Engineer: The target is a DUF1851 domain-containing protein from Stenotrophomonas, and the site is a surface of strands and loops running out to its acidic C-terminal tail. The binder is a nanobody, with numbering sequential along each chain.

Target: MIDANTNHQMIPSTIHVQGLGELHIVGDRDTGWFAQGHLPAGDGTFFSIQMSEDGQLMAGVGFVMEQLSKLPVLQQYALDHLAAHFPVEASSGEGPLASEPEITFWELERWSMLFAEGRLPICYPYGVLVDFIGLTPVGYQDLSDAEEI

Starting nanobody: EVQLVESGGGLVQPGGSLTLSCAASGFDISIYATAWYRQAPGKKRELVAGIRRTGSTYYMDSVKGRFTISRDNAKNSVYLQMNSLRAEDTAVYYCATHIYYLDADIGLAEPKLLWGQGTLVTVSS

Computed backbone of the complex, before any changes:
Amino acid sequence: MIDANTNHQMIPSTIHVQGLGELHIVGDRDTGWFAQGHLPAGDGTFFSIQMSEDGQLMAGVGFVMEQLSKLPVLQQYALDHLAAHFPVEASSGEGPLASEPEITFWELERWSMLFAEGRLPICYPYGVLVDFIGLTPVGYQDLSDAEEI
Amino acid sequence: EVQLVESGGGLVQPGGSLTLSCAASGFDISIYATAWYRQAPGKKRELVAGIRRTGSTYYMDSVKGRFTISRDNAKNSVYLQMNSLRAEDTAVYYCATHIYYLDADIGLAEPKLLWGQGTLVTVSS
């Protein structure tokens, strides 16, 4: 049971979602609620799905499963989108331009990949958010440009 | 509303230890990644360590093996345990997180960057 009256405490609640498994519900009324899980196969990639105030997933389970099943391809789409805006520069490191995405599904077919690691300068110091509609990257946000509050 | 508050800074001798705390209010710290940064006098802020929503952690090379970041969801707080402190660790330490608000017009996140006020760590003999 999530206690909506305490801002500093989250009592985890678990729901089973067919196709996605066991998800943990976290959050609060001011910043919103999310159902969180990991892919059962591969490296266990973390994903999060925004919930409505009524406790409903705001993205369809079939859509979420479809995107997660295609993550390696979609990650490459995100990298291609970033590479079109940033020249690849030889660096001391080897490895991908951006890696270790954190996945968040917002509503309908809108979702994002957050990269906090990689060789691209835009990954530092805060990371880069690549926004998708369906299978298509539609933009990116340099988190160092985020409005301070 | 939303706030991060750091504490635990102070004066310590080289080789000493401190634990910094970053307490969140107005939001659940576990739904976003949190990182510690530091700013020495006359320098730019630099990343020190971070903890992802998954709980996985990462560190800059200069602090790896000496600093440990952790999160206690029940206390809505993130901690930085600093051991084997050196003079070059002297800085104001900040915690920060990006809080995402859904932009209802486009249905995509609008990230906002939330900083704490900072806590001073001085390593001096």

Analyst: All structures and binding effects here are computed predictions, with no experimental measurement behind them. Initially, the nanobody's CDR1 loop lies near target Gly27, CDR2 faces Phe46 and Glu102, and CDR3 stretches from Trp106 to the tail.

Engineer: What do the binder substitutions p.Phe27Asn and p.Arg53Tyr do?

Analyst: Predicted affinity decreases. In the starting design, Phe27 rests against target Thr31, while Arg53 lies on target Phe46, forms a salt bridge with Glu102 and hydrogen-bonds to Thr104. Tyrosine cannot supply that charge, but the candidate has no reliable pose to confirm the cause.

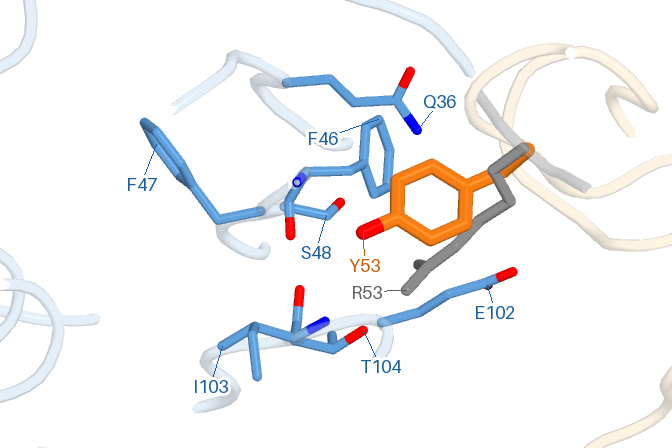
Binder p.Arg53Tyr is overlaid on the starting pose near target Phe46 and Glu102, with the old side chain gray, the new orange and target residues blue. The close-ups each come from a single predicted structure, whose polar contacts are dashed; the text follows the consensus of the predictions, so the two can differ.

Engineer: And p.Leu102Val with p.Leu108Lys?

Analyst: That candidate is inferior by the score. Val102 keeps target Trp106 and trades Glu107 for Gln50. Leu108 nestles against target Arg110 and Asp131, whereas lysine only grazes Asp131, perhaps repelled by the arginine.

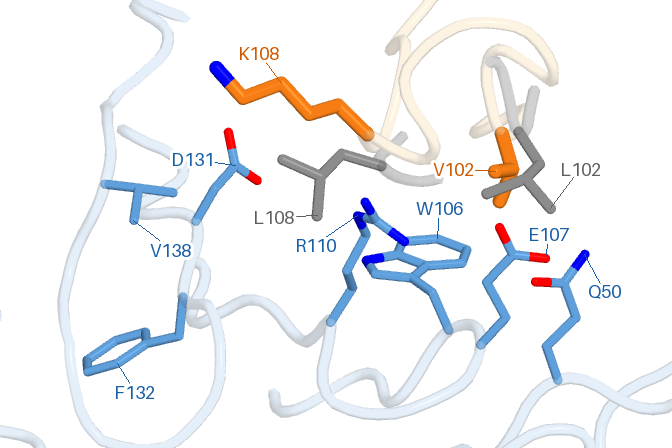
Binder p.Leu102Val and p.Leu108Lys appear near target Trp106, Arg110 and Asp131.

Engineer: What about p.Ile31Val with p.Arg53Leu?

Analyst: Predicted affinity decreases sharply, and the placement is uncertain. Ile31 fits against target Val26, Gly27 and Phe34. Valine may fill that space less well, while leucine lacks Arg53's charge and hydrogen-bond donors.

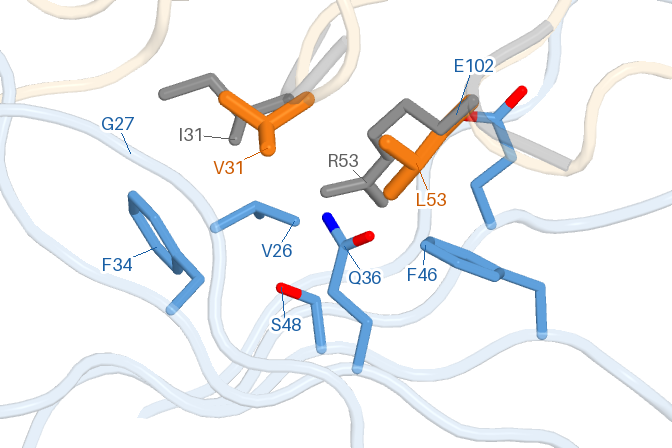
An overlay shows binder p.Ile31Val and p.Arg53Leu near target Val26, Phe34 and Glu102.

Engineer: How do p.Arg53Pro and p.Tyr100Arg fare?

Analyst: They are far inferior by the score, with no dependable pose. Proline removes Arg53's charge and may distort CDR2, while arginine replaces the aromatic ring lying against target Trp106.

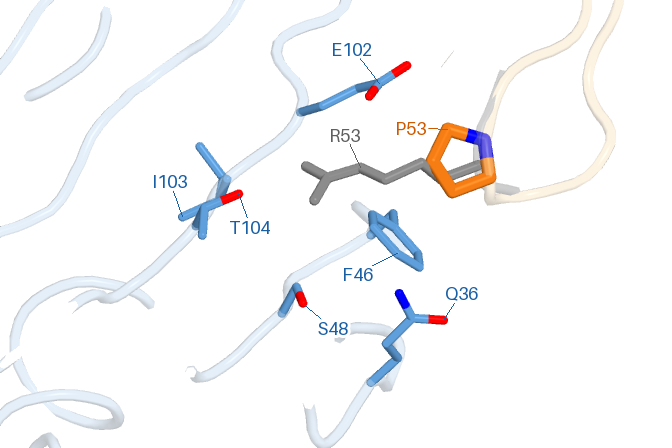
Binder p.Arg53Pro is overlaid beside target Phe46, Glu102 and Thr104.

Engineer: What follows from p.Asp28Trp and p.His98Tyr?

Analyst: Predicted affinity decreases. Trp28 keeps the hydrogen bond to target Gly27 and reaches Ile11, but loses the backbone bond to target Asp28. Tyr98 still touches target Tyr126 and Leu143 and adds Ala146, yet lacks histidine's bond to the Leu143 backbone. The extra bulk apparently does not compensate.

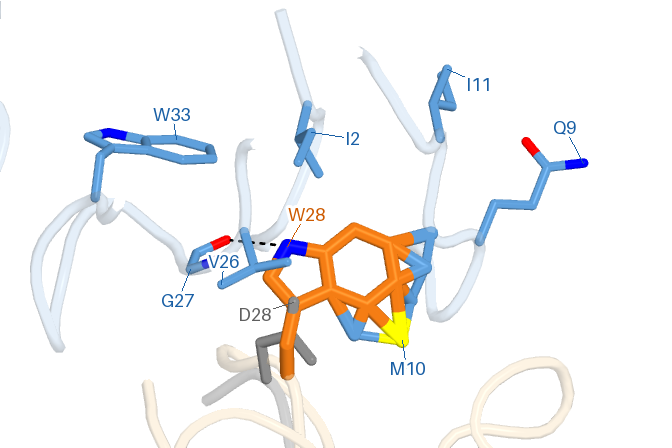
Binder p.Asp28Trp appears with target Ile11 and Gly27.

Engineer: And p.Arg53Phe with p.Leu108Tyr?

Analyst: This pair is much inferior by the score. Phenylalanine could in principle stack on target Phe46, but cannot pair with Glu102. Whether Tyr108 fits beside target Arg110 is unclear, since the pose is unreliable.

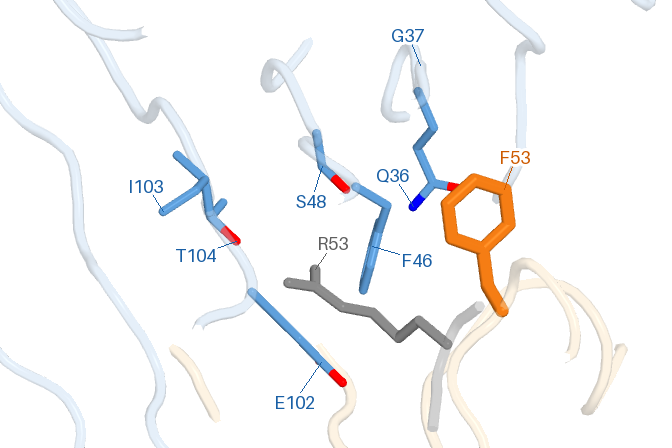
Binder p.Arg53Phe is shown near target Phe46 and Glu102.

Engineer: What of p.Ile99Pro with p.Leu102Ile?

Analyst: Predicted affinity decreases greatly. In the current lead, Ile99 only brushes target Thr31, and Leu102 meets target Trp106 and Glu107. Proline or the branching of Ile102 might reshape CDR3, though no trustworthy structure shows this.

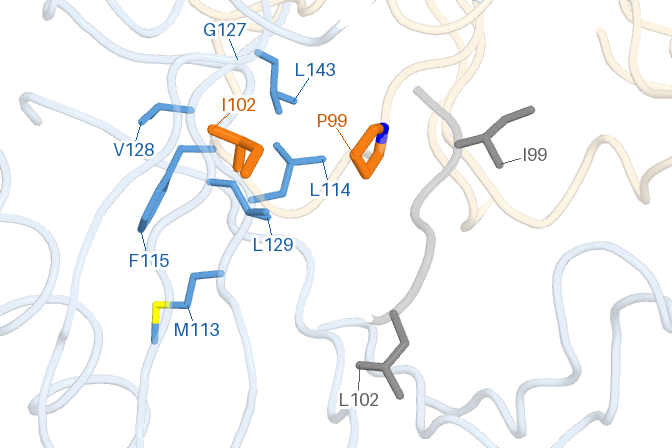
An overlay places binder p.Ile99Pro and p.Leu102Ile with target Leu114, Leu129 and Leu143.

Engineer: How about p.Arg53Gly and p.Leu113Asp?

Analyst: The candidate is far inferior by the score, and its placement is unresolved. Glycine removes the Arg53 side chain entirely. Leu113 makes backbone hydrogen bonds with target Glu147 and Ile149 and leans on Glu148, so aspartate there plausibly meets repulsion.

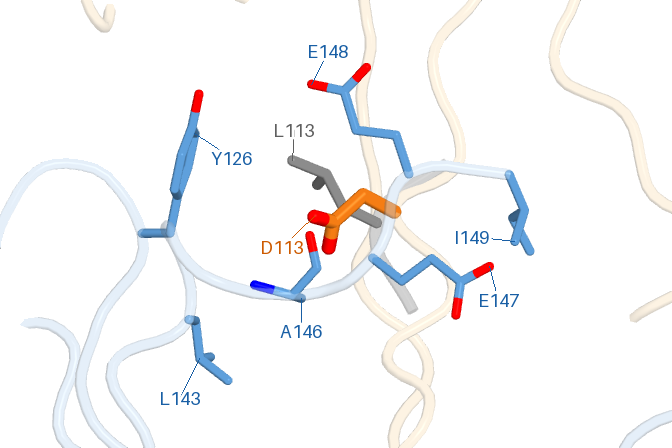
Binder p.Leu113Asp is overlaid near target Glu147, Glu148 and Ile149.

Engineer: And p.Ile31Lys with p.Thr54Phe?

Analyst: A large decrease in predicted affinity follows. Lysine brings charge to the nonpolar patch at target Val26 and Phe34, and phenylalanine may crowd target Phe46, which Thr54 already touches. Without a credible pose, both explanations are conjecture.

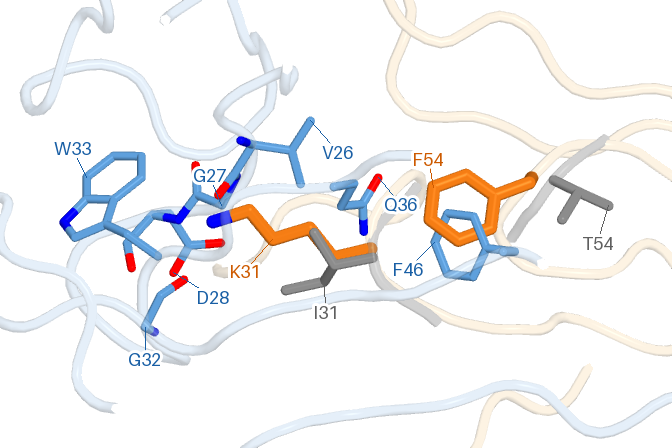
An overlay shows binder p.Ile31Lys and p.Thr54Phe near target Val26 and Phe46.

Engineer: What happens with p.Gly26Phe and p.Arg53Tyr?

Analyst: Predicted affinity decreases steeply, leaving the new contacts uncertain. Gly26 skims target Asp28, Asp30 and Thr31, where a ring may not fit, and Tyr53 cannot form a salt bridge.

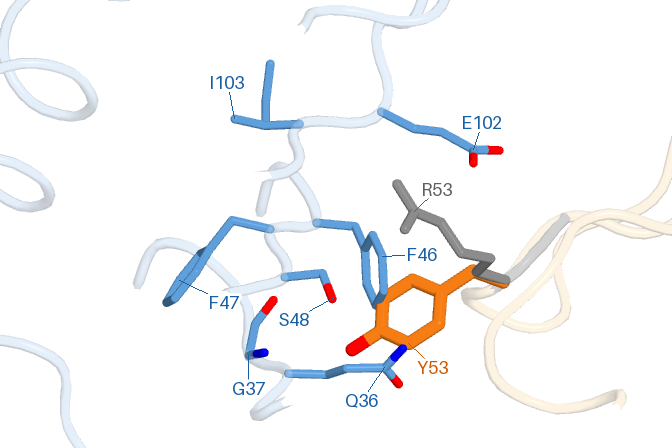
Binder p.Arg53Tyr is overlaid among target Gln36, Phe46 and Glu102.

Engineer: And p.Gly26Thr with p.Asp28Ser?

Analyst: Predicted affinity is essentially unchanged, so the starting design remains the current lead. Thr26 stays peripheral. Ser28 loses the hydrogen bond to target Gly27 but still touches it, and keeps the backbone bond to target Asp28. The binder's aspartate side chain therefore seems dispensable.

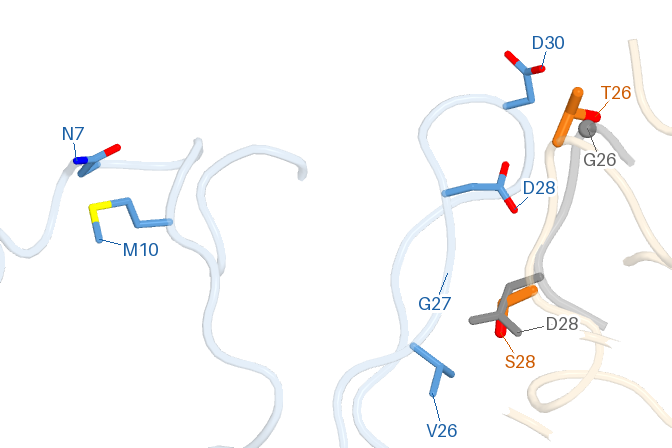
Binder p.Gly26Thr and p.Asp28Ser appear beside target Gly27, Asp28 and Asp30.

Engineer: What about p.Phe27Asn with p.Lys112His?

Analyst: By the score it is greatly inferior, with no settled pose. Lys112 lies along target Ile149 and forms a salt bridge with Glu147, which a mostly neutral histidine would struggle to keep. Losing Phe27's contact with target Thr31 may also matter.

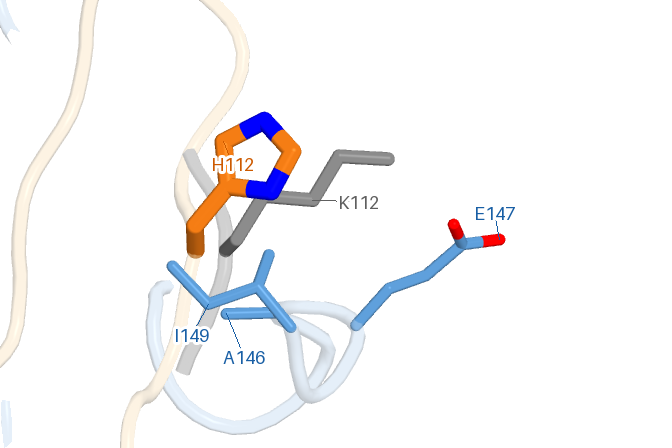
Binder p.Lys112His is shown with target Ala146, Glu147 and Ile149.

Engineer: How do p.Ala109Phe and p.Pro111Asp compare?

Analyst: Predicted affinity decreases markedly. Ala109 sits against target Trp106, with its backbone bonded to Gln141, and Pro111 contacts target Gln141, Leu143 and Ala146. Crowding, lost rigidity or added negative charge could each contribute, but the new geometry is uncertain.

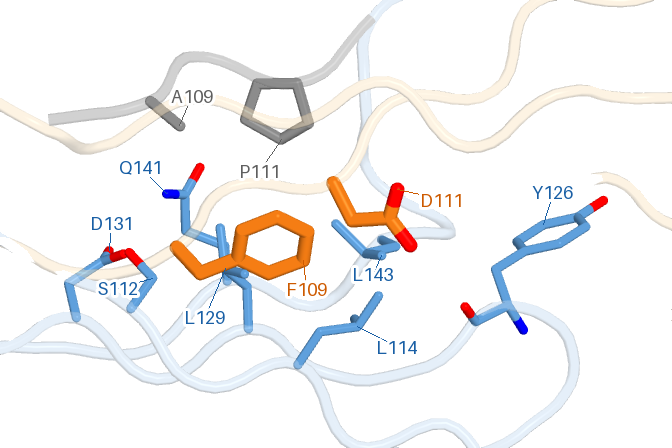
Binder p.Ala109Phe and p.Pro111Asp are overlaid near target Gln141 and Leu143.

Engineer: And p.Asp28His with p.Arg53Tyr?

Analyst: That candidate is far inferior by the score and cannot be placed reliably. Histidine may disturb the contacts around target Gly27, while tyrosine again leaves target Glu102 without its salt-bridge partner.

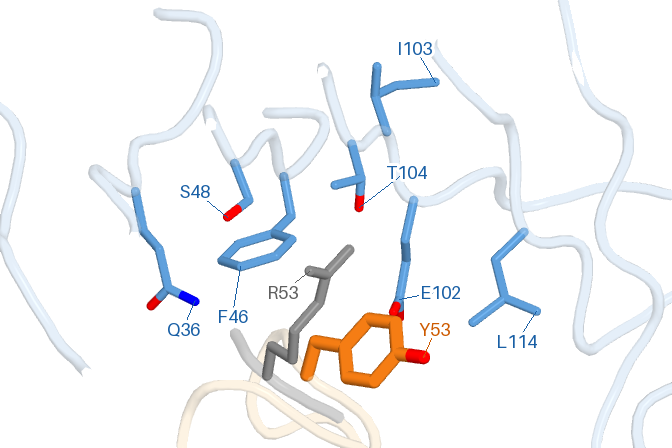
Binder p.Arg53Tyr appears beside target Phe46, Glu102 and Thr104.

Engineer: What do p.Tyr58Phe and p.Gly107Asn give?

Analyst: They decrease predicted affinity. Phe58 loses tyrosine's faint contact with target Glu117. Where glycine hardly engages, Asn107 hydrogen-bonds to target Arg110 and touches Ile133. However, binder Lys112 and Leu113 lose packing against the target's tail, which may outweigh those gains.

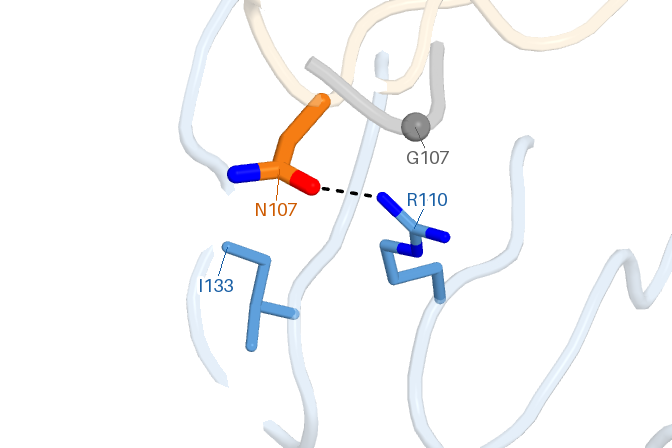
Binder p.Gly107Asn appears near target Arg110 and Ile133, with the earlier binder superimposed.

Engineer: What about p.Ser56Arg with p.His98Ala?

Analyst: Predicted affinity increases greatly, making this the current lead. Ser56 has no stable partner, whereas arginine forms salt bridges with target Glu100 and Glu117. Ala98 gives up histidine's hydrogen bond but still touches target Tyr126 and Leu143. Binder Ala33 and Ala35 now meet target Tyr126 and Pro125, respectively, suggesting that the smaller residue lets the surfaces settle closer. Neither substitution can be credited alone.

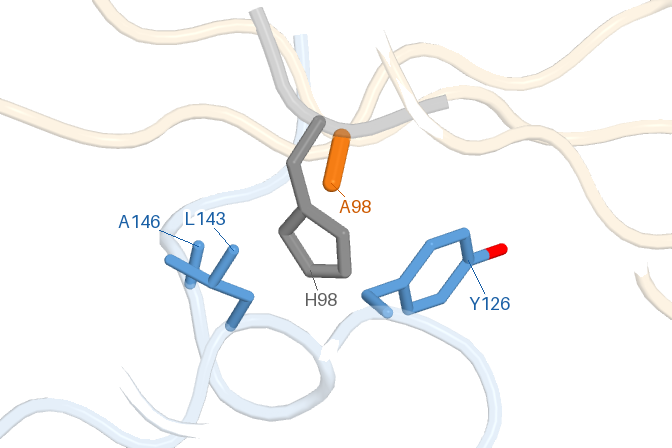
Binder p.His98Ala is shown with target Tyr126, Leu143 and Ala146.

Engineer: On that background, what do p.Ile31Leu and p.Ile106Thr do?

Analyst: The candidate is superior by the score and becomes the current lead. Leu31 keeps target Val26 but releases Phe34, and Thr106 loses the backbone bond to target Arg110. Binder Asp28 also disengages. Those losses do not explain the gain, but rearrangement might: binder Tyr100 now reaches target Phe34, while binder Glu1 and Tyr101 engage target Asp30.

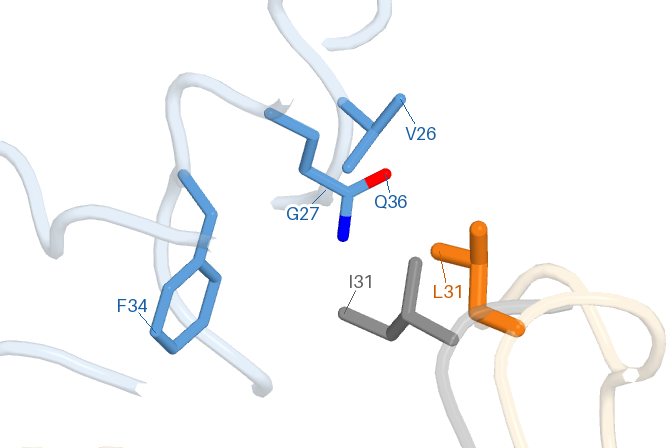
Binder p.Ile31Leu appears near target Val26, Gly27 and Phe34.

Engineer: And p.Thr54Ser with p.Tyr101Gly?

Analyst: Predicted affinity decreases, so neither is kept. Either residue at binder position 54 only grazes target Glu102. Tyr101 rests against target Asp30 and Ile149, while glycine merely brushes Trp106. Binder Glu1 and Leu102 also lose their hydrogen bonds to target Asp30, and Tyr100 leaves target Phe34, so the Tyr101 ring may help organize this region.

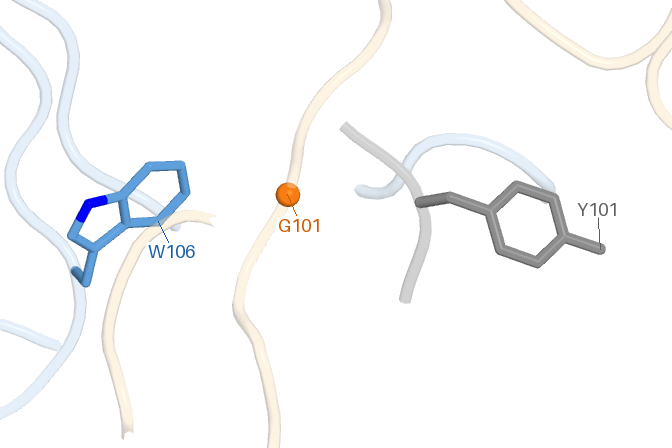
Binder p.Tyr101Gly appears near target Trp106, with the earlier binder superimposed.

Engineer: Which design is best overall?

Analyst: The one carrying p.Ile31Leu, p.Ser56Arg, p.His98Ala and p.Ile106Thr. It is far superior to the start by the score, and its interface is confidently predicted.

Final nanobody: EVQLVESGGGLVQPGGSLTLSCAASGFDISLYATAWYRQAPGKKRELVAGIRRTGRTYYMDSVKGRFTISRDNAKNSVYLQMNSLRAEDTAVYYCATAIYYLDADTGLAEPKLLWGQGTLVTVSS

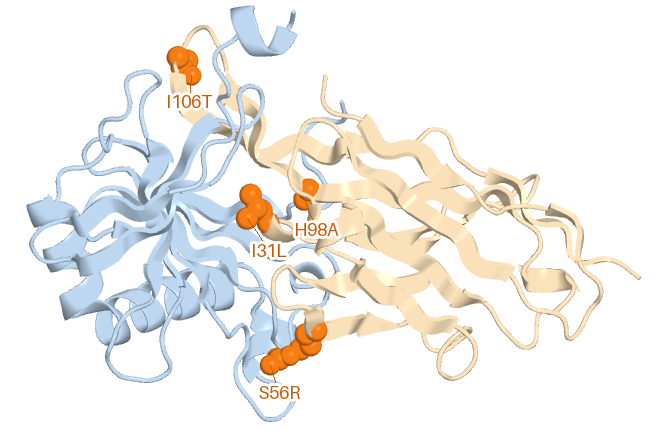
The final complex shows the target in pale blue, the binder in pale orange and the substituted side chains as orange spheres.

Engineer: What does this target want from a binder?

Analyst: The predictions favor positive side chains facing its glutamates: binder Arg52, Arg53 and Arg56 at the cluster of target Glu100, Glu102 and Glu117, and binder Lys112 at target Glu147. Every candidate replacing Arg53 is inferior by the score, although each also carries another substitution.

They also favor small residues at binder positions 33, 35 and 98 around target Pro125 and Tyr126, and an aliphatic residue at 31 against target Val26. In CDR3, they favor aromatic rings at 100, against target Phe34 and Trp106, and at 101, against target Asp30 and Ile149, with Leu113 pairing its backbone with the tail.

The modelled results argue against acidic residues beside that tail, new prolines in the loops and large rings at already occupied contacts, though all these cautions are inferred from paired substitutions.